Fitting a minibinder to a bacterial SRPBCC family protein

The surface to be covered on this bacterial SRPBCC family protein consists of an exposed β-strand, a neighboring helix that runs from hydrophobic to positively charged, and nearby loops. The starting design, an 89-residue minibinder, pairs its third strand with the target strand and lays its helices over the rest. All structures and outcomes here are computed rather than measured, so experiments might show different effects.

Target sequence: MMRTLKISTYLAADLETVKSYLMTPALLNYVVAGLMKFHPIEPNFFPSKWVEGKFSVKMFAFHFLPIGKQIVGIEFPQKSDHWVLRDNGSGSIAKTWDHLIFLESEGGGTRYTDEVSIDAGLFTLPIYIYAFIFYSYRQMRWRKLVNLNFRPLNDQLIE

Starting binder: NEPGRITAEFYMEKGKLKVTQIANPEKGRYSAEVDLVEEEKDERASILKSFLKVFESLEKNLPKFVGFMEEDEILYIINLAKGFLQFVQ

Modelled complex:
């Protein structure tokens, strides 16, 4: 049975700034760093800015432990009053990993929300608990990045 | 309406686990919604204990082994998992 979790945080950066970084694979790699690594397979590189499409990746837990392959299915739904990014993913671990990111302006900053729906059959419960921890970690790193005015990414993007 | 919170708190609302990690009276609130199924209580606790063992092992060995996760980041994960486990027991 599919299980859904929803995690929300305030980010002290305006919506257009948060949106511009969210539209880059470099940001994904930064906010998951330490807990997860995604290595692109097909295409064998990430674009500098997300476009709609399917991106095959190999996943590594804790930087070095291969745990399987995943399709990252990038979509930009346009039916919302909020800006939305969808990663409608699937792979060897989970039959369904449908991830929506909502951005809303809030008091000069941004309300950032991850909504994730997971179906992994018999493994749904452990993967669901992991997802709670994973997305909470991811949002913590978002807050750290914002506090640094995105400097770690800006230095990398110059290259 | 929402009380000011400095540390993470776990509570139940309409069968869902709610977490307030950091609360600011103005705009600093952080929240999560996690569905809990009562029939899964013991399995859920067992899984959380297993994750805690892994994370605590990483905390002891992280600087030597991984080299990129900051100590406060692994402690964040450990405290989150401990809070979740304490609440569901």
């Amino acid at each position: 049975m599919m299980r859904t979790l929803k995690i929300s945080t305030y980010l002290a950066a305006d919506l257009e700034t948060v949106k511009s970084y969210l539209m880059t694979p470099a940001l994904l790699n930064y906010v998951v760093a330490g807990l997860m690594k995604f290595h692109p397979i097909e295409p064998n590189f990430f674009p500098s800015k997300w476009v709609e499409g399917k991106f095959s990746v190999k996943m590594f837990a804790f930087h070095f432990l291969p745990i399987g392959k995943q399709i990252v299915g990038i979509e930009f739904p346009q039916k919302s009053d909020h800006w939305v990014l969808r990663d409608n993913g699937s792979g060897s671990i989970a039959k369904t990993w449908d991830h929506l990111i909502f951005l809303e302006s809030e008091g000069g900053g941004t309300r950032y929300t991850d909504e994730v729906s997971i179906d992994a059959g018999l493994f749904t419960l452990p993967i669901y608990i992991y997802a709670f921890i994973f997305y909470s970690y991811r949002q913590m790193r978002w807050r750290k990045l914002v506090n640094l005015n995105f400097r770690p990414l800006n230095d990398q993007l110059i290259e | 309406n929402e009380p000011g919170r400095i540390t993470a708190e776990f509570y139940m609302e309409k069968g869902k686990l709610k977490v307030t990690q950091i609360a600011n009276p103005e705009k600093g609130r952080y929240s999560a919604e996690v569905d809990l199924v009562e029939e899964e209580k013991d399995e859920r606790a067992s899984i959380l204990k297993s994750f805690l063992k892994v994370f605590e092992s990483l905390e002891k060995n992280l600087p030597k082994f991984v080299g990129f996760m900051e100590e406060d980041e692994i402690l964040y994960i450990i405290n989150l998992a401990k809070g979740f486990l304490q609440f569901v027991q």

Each step makes substitutions in the baseline, the best binder so far, and is compared with it.

1. D35→M/F51→W/L80→R. The D35 backbone hydrogen-bonds to target R3 and Y128, F51 rests on target I129 and Y130, and L80 touches target F132. Computed binding goes down. In a different pose, M35 has no steady partner, W51 meets target L125, Y128 and I129, and R80 keeps target F132 while hydrogen-bonding to S136. Extra bulk and charge may suit this hydrophobic face poorly.

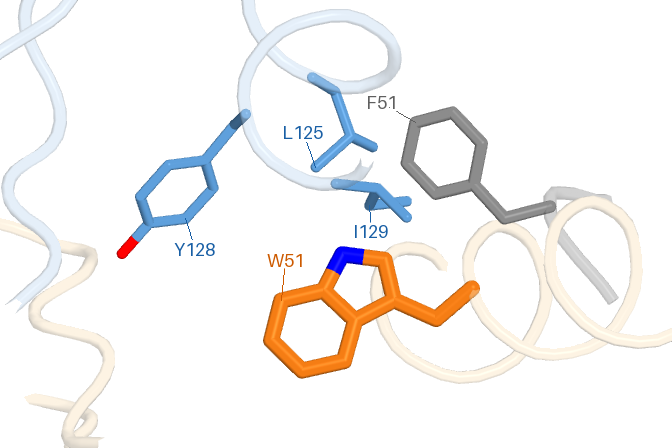
F51→W beside target L125, Y128 and I129, with the old side chain gray, the new one orange and target residues blue. Each close-up shows one of several predicted models, with close polar atoms joined by dashes; the discussion ignores those that don't recur across predictions.

2. Y30→Q/M69→F/E73→D. Y30 touches target T9 and R143, M69 nestles against target G34, L35 and Y137, and E73 forms salt bridges with target R141 and K144. The variant ranks far lower. It cannot be placed reliably, so its contacts are unknown. A lost aromatic ring, a stiffer side chain at 69 and a shorter acid could each contribute.

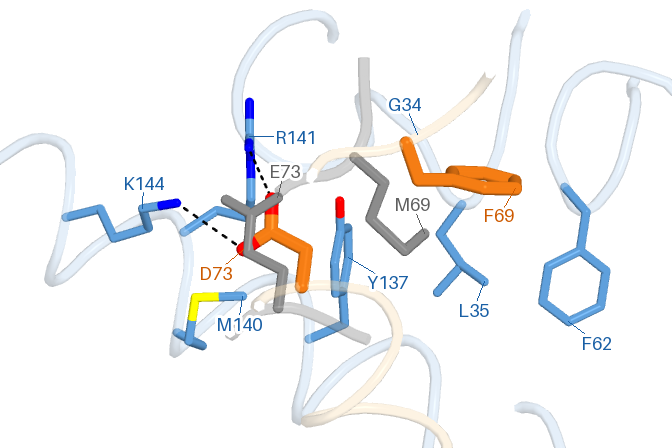
E73→D and M69→F with target G34, L35, Y137, R141 and K144.

3. K27→T/Y30→I/V34→Q. In and near the third strand, K27 touches target Y10, Y30 target T9 and R143, and V34 target Y128 and F132. Predicted affinity decreases sharply. The binder shifts, none of the new residues holds a contact, and backbone pairing with target K6 and S8 disappears. The original side chains probably help keep the strands aligned.

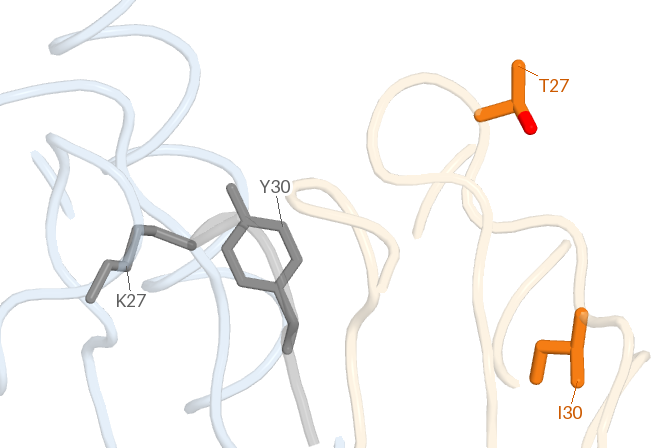
Y30→I and K27→T, with no target residue close enough to draw.

4. A32→K/L48→V/M69→E. A32 faces target I7 and F132, L48 in the first helix meets target I129, and loop residue M69 touches target G34, L35 and Y137. By the model, this variant is far less likely to bind. No dependable pose emerges, plausibly because burying charges in largely nonpolar sites is costly.

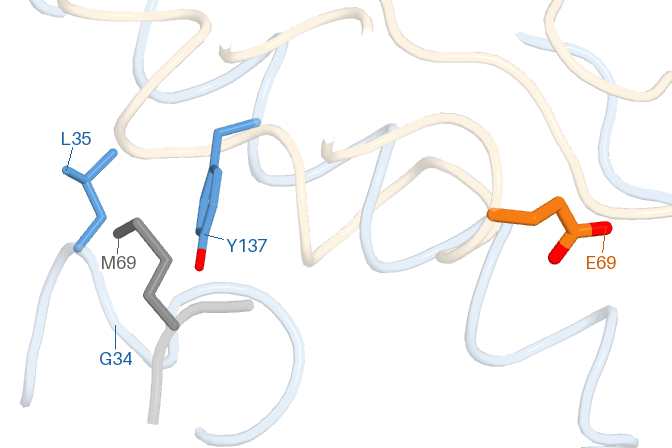
M69→E with target G34, L35 and Y137.

5. K27→Y/R44→Y/G67→E. Loop residue K27 touches target Y10 and first-helix R44 touches target I129, while G67 in the second helix has no steady partner. Computed binding goes up, and this becomes the baseline. The Y27 backbone hydrogen-bonds to target R143, Y44 covers target L125 and I129 and hydrogen-bonds to R3, and E67 stays free. Tyrosine at 44 seems suited to a hydrophobic patch with a polar rim, though its effect is not isolated.

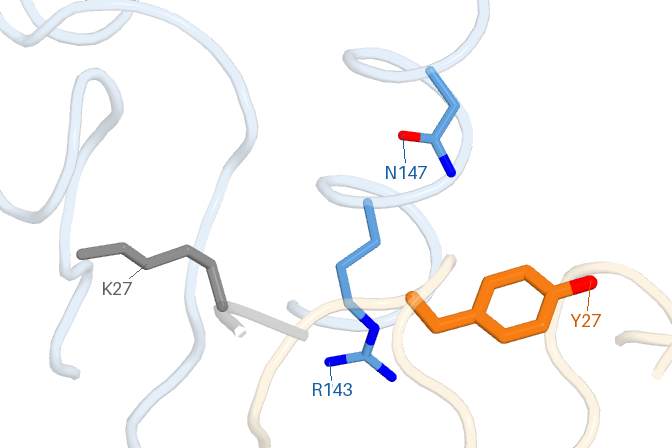
K27→Y near target R143 and N147.

6. Y27→W/L48→W. Y27 makes its backbone hydrogen bond to target R143, and L48 leans on target I129. The pair is predicted to impair binding. W27 lies against target R143 and K144 without that bond, while W48 spreads over target I129, F132 and I133. Binder V19 loses target F132, suggesting that the larger rings displace existing packing.

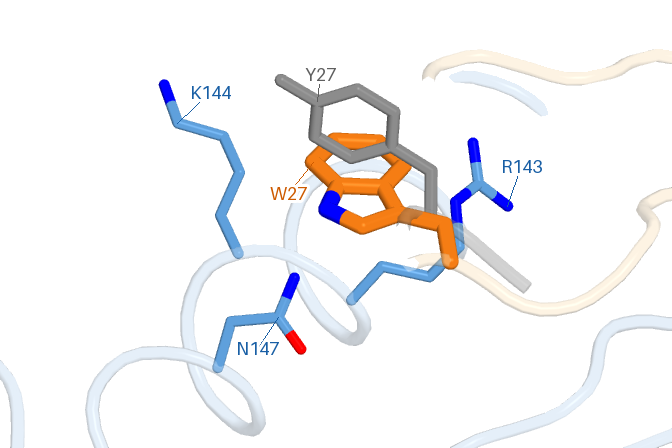
Y27→W near target R143, K144 and N147.

7. E33→R/D35→L/E73→R. The backbones of E33 and D35 bond to target K6 and Y128 respectively, and E73 pairs with target R141 and K144. Computed binding goes down steeply. The pose is uncertain, but repulsion is a likely factor, since arginine at 73 would face two positive side chains.

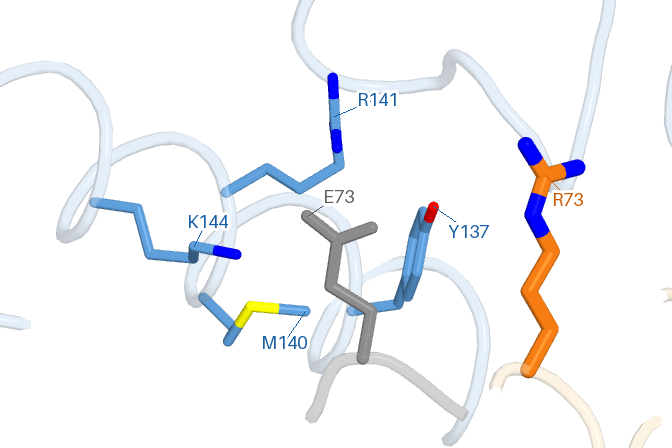
E73→R with target Y137, M140, R141 and K144.

8. E40→V/Y76→Q. E40 in the first helix forms a salt bridge with target R3, and Y76 in the third lies along target S136, Y137 and M140. This design ranks lower. V40 touches target L125 instead, and Q76 retains only target M140. Losing the charge pair, the ring's broad contact, or both may explain the decline.

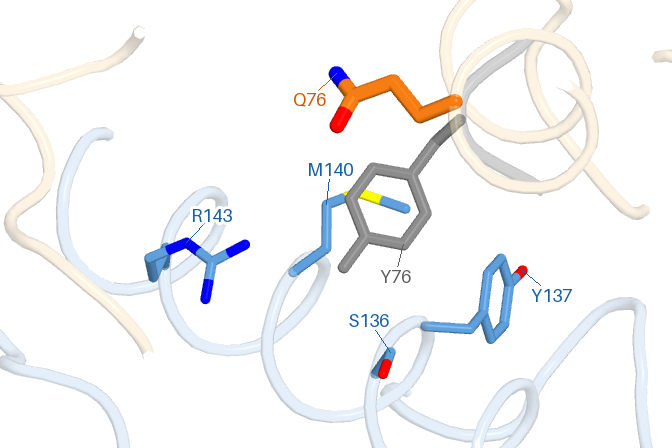
Y76→Q with target S136, Y137, M140 and R143.

9. K18→Q/K64→E. K18 in the second strand has no lasting contact, and K64 in the second helix touches target F64. Predicted affinity increases, and both substitutions are carried forward. Q18 remains unengaged, E64 still touches target F64, and binder D35 now rests against target Y128. These contacts explain little, though a more negative binder may complement the basic residues around the site.

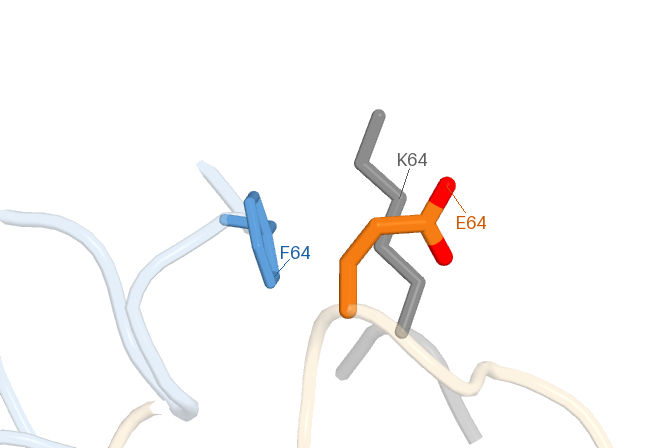
Binder K64→E beside target F64.

10. E33→V/E64→D/E73→D. E33 pairs through its backbone with target K6, E64 touches target F64, and E73 bridges target R141 and K144. The model finds the variant less likely to bind. The backbone pairing and salt bridges survive, but D64 loses target F64 and binder Y27 loses its bond to target R143. Shorter acids may preserve charge while disturbing the fit.

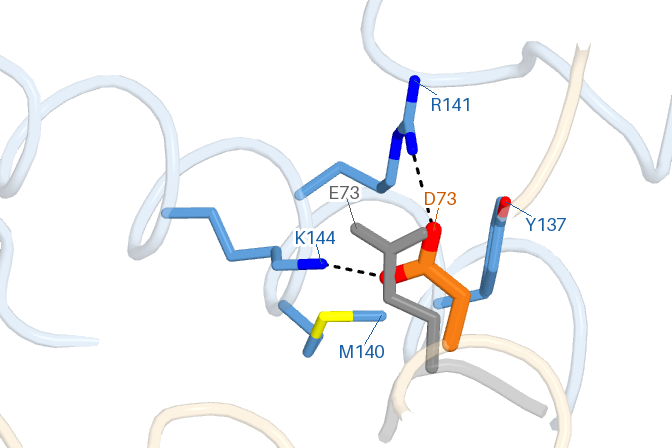
E73→D with target Y137, M140, R141 and K144.

11. E33→Q/F68→D. E33 pairs with target K6, while F68 in the second helix covers target G34, H63 and F64. Computed binding goes down. Q33 keeps the backbone bond, but D68 touches only target A33, making lost aromatic packing the likelier cause.

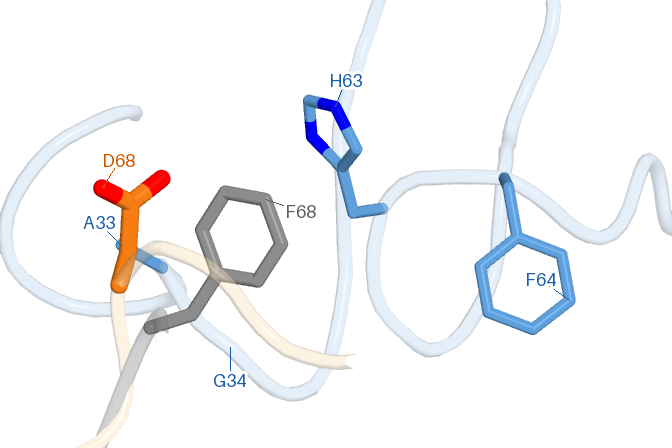
F68→D with target A33, G34, H63 and F64.

12. R5→Q/M12→D/Q21→F. Loop residues R5 and M12 have no steady partners, and second-strand Q21 only grazes target R143. The combination is predicted to improve binding and becomes the baseline. F21 meets target F132, the Q5 backbone bonds to target T9, and D12 brushes target M2 and R3. The binder shifts so that its first strand, in place of its third, pairs with the target strand. The new aromatic contact may favor this arrangement, but any of the three substitutions could contribute.

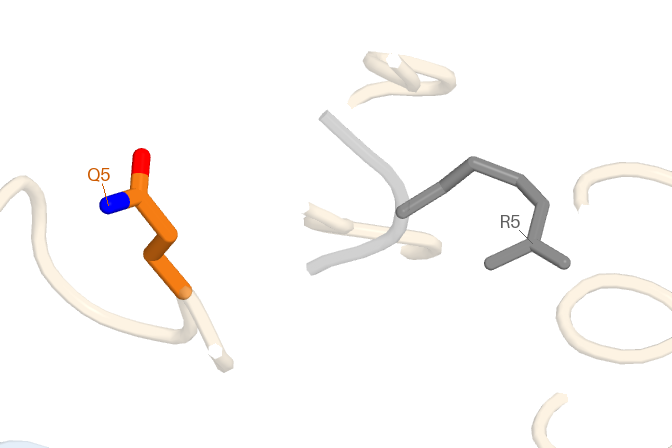
R5→Q, with no target residue close enough to draw.

13. T7→I/Y27→K/V34→I. T7 pairs through its backbone with target S8, while Y27 and V34 now lack steady contacts. Predicted affinity is about the same, and the baseline stays. Binder I7 keeps the pairing, K27 and I34 remain free, and N1 loses its bond to target R111. The tolerance at 7 probably reflects a contact made by the main chain.

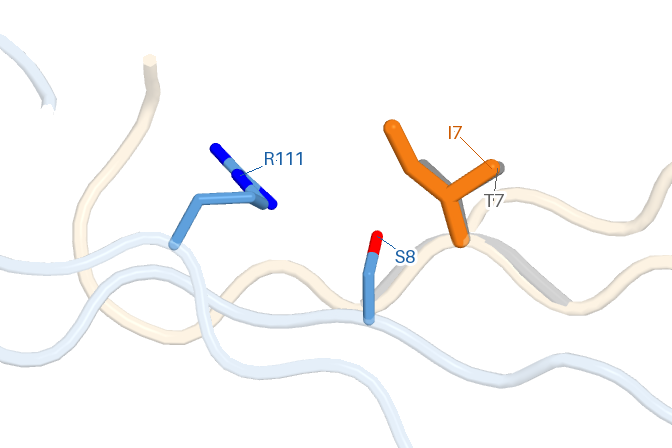
T7→I near target S8 and R111.

14. Y11→H/I77→E. First-strand Y11 pairs with target T4, touches target K6 and bonds through its backbone to target Y128, while third-helix I77 sits against target I133 and Y137. The design ranks far lower. H11 disengages, E77 keeps only target Y137, and the binder shifts, bringing its third strand back into contact. A weakened first-strand anchor and a charge in a hydrophobic site are both plausible causes.

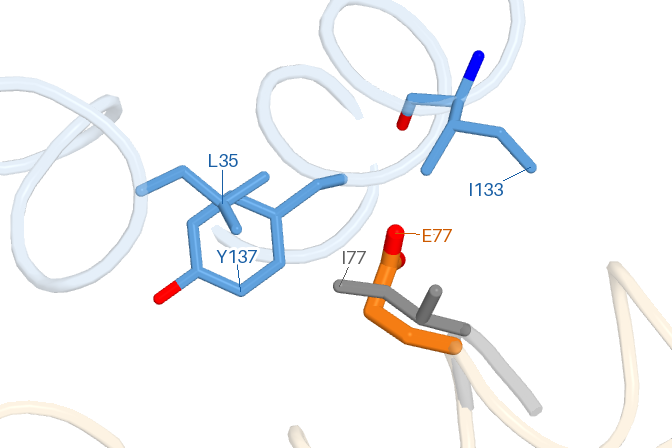
I77→E with target L35, I133 and Y137.

15. T7→I/Q18→L/F84→L. T7 pairs with target S8, Q18 now hydrogen-bonds to target R3, and third-helix F84 touches target F132. Computed binding is essentially unchanged, so the baseline stands. Binder I7 keeps the pairing, L18 only skims target R3, and L84 still reaches target F132. Leucine appears sufficient at 84, and the hydrogen bond at 18 seems dispensable.

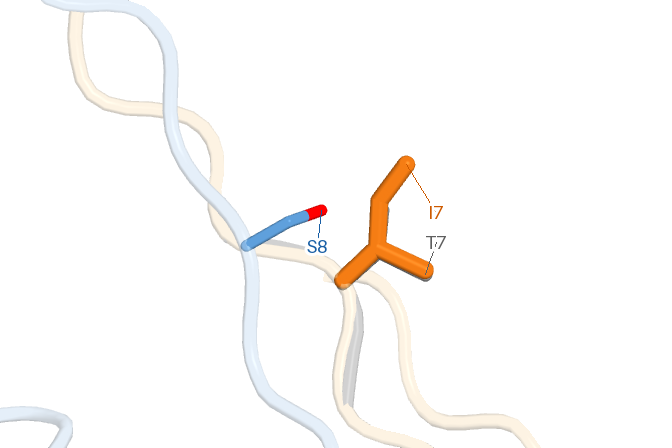
T7→I beside target S8.

The best design comes from step 12 and ranks far higher than the start. It carries R5→Q/M12→D/K18→Q/Q21→F/K27→Y/R44→Y/K64→E/G67→E.

Final binder: NEPGQITAEFYDEKGKLQVTFIANPEYGRYSAEVDLVEEEKDEYASILKSFLKVFESLEKNLPEFVEFMEEDEILYIINLAKGFLQFVQ

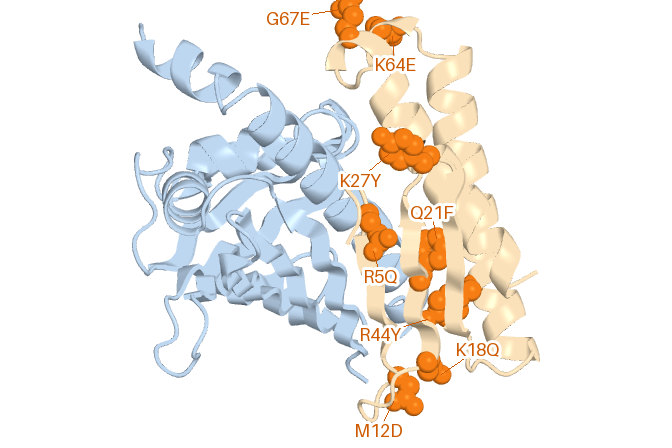
The whole final complex, with the target pale blue, the binder pale orange and side chains that differ from the start as orange spheres.

Because substitutions come in groups, preferences at single positions remain inferences. The predictions favor a binder strand that pairs with target T4, K6 and S8, here through Y11, E9 and T7, with isoleucine also tolerated at 7. They favor hydrophobic cover for the target helix: binder Y44, I47, L48 and F51 around target I129, binder F10, F21, L80 and F84 around target F132, and binder I77 against target I133 and Y137. Aromatic residues at 68 and 76 and methionine at 69 extend that cover, while the binder's acidic D72 and E73 meet the basic patch of target R141 and K144.

The predictions disfavor designs that put charges at binder packing positions 32, 68, 69, 77 or 80, introduce tryptophan at 27, 48 or 51, shorten the acids at 64 and 73, or reverse the charge at 73.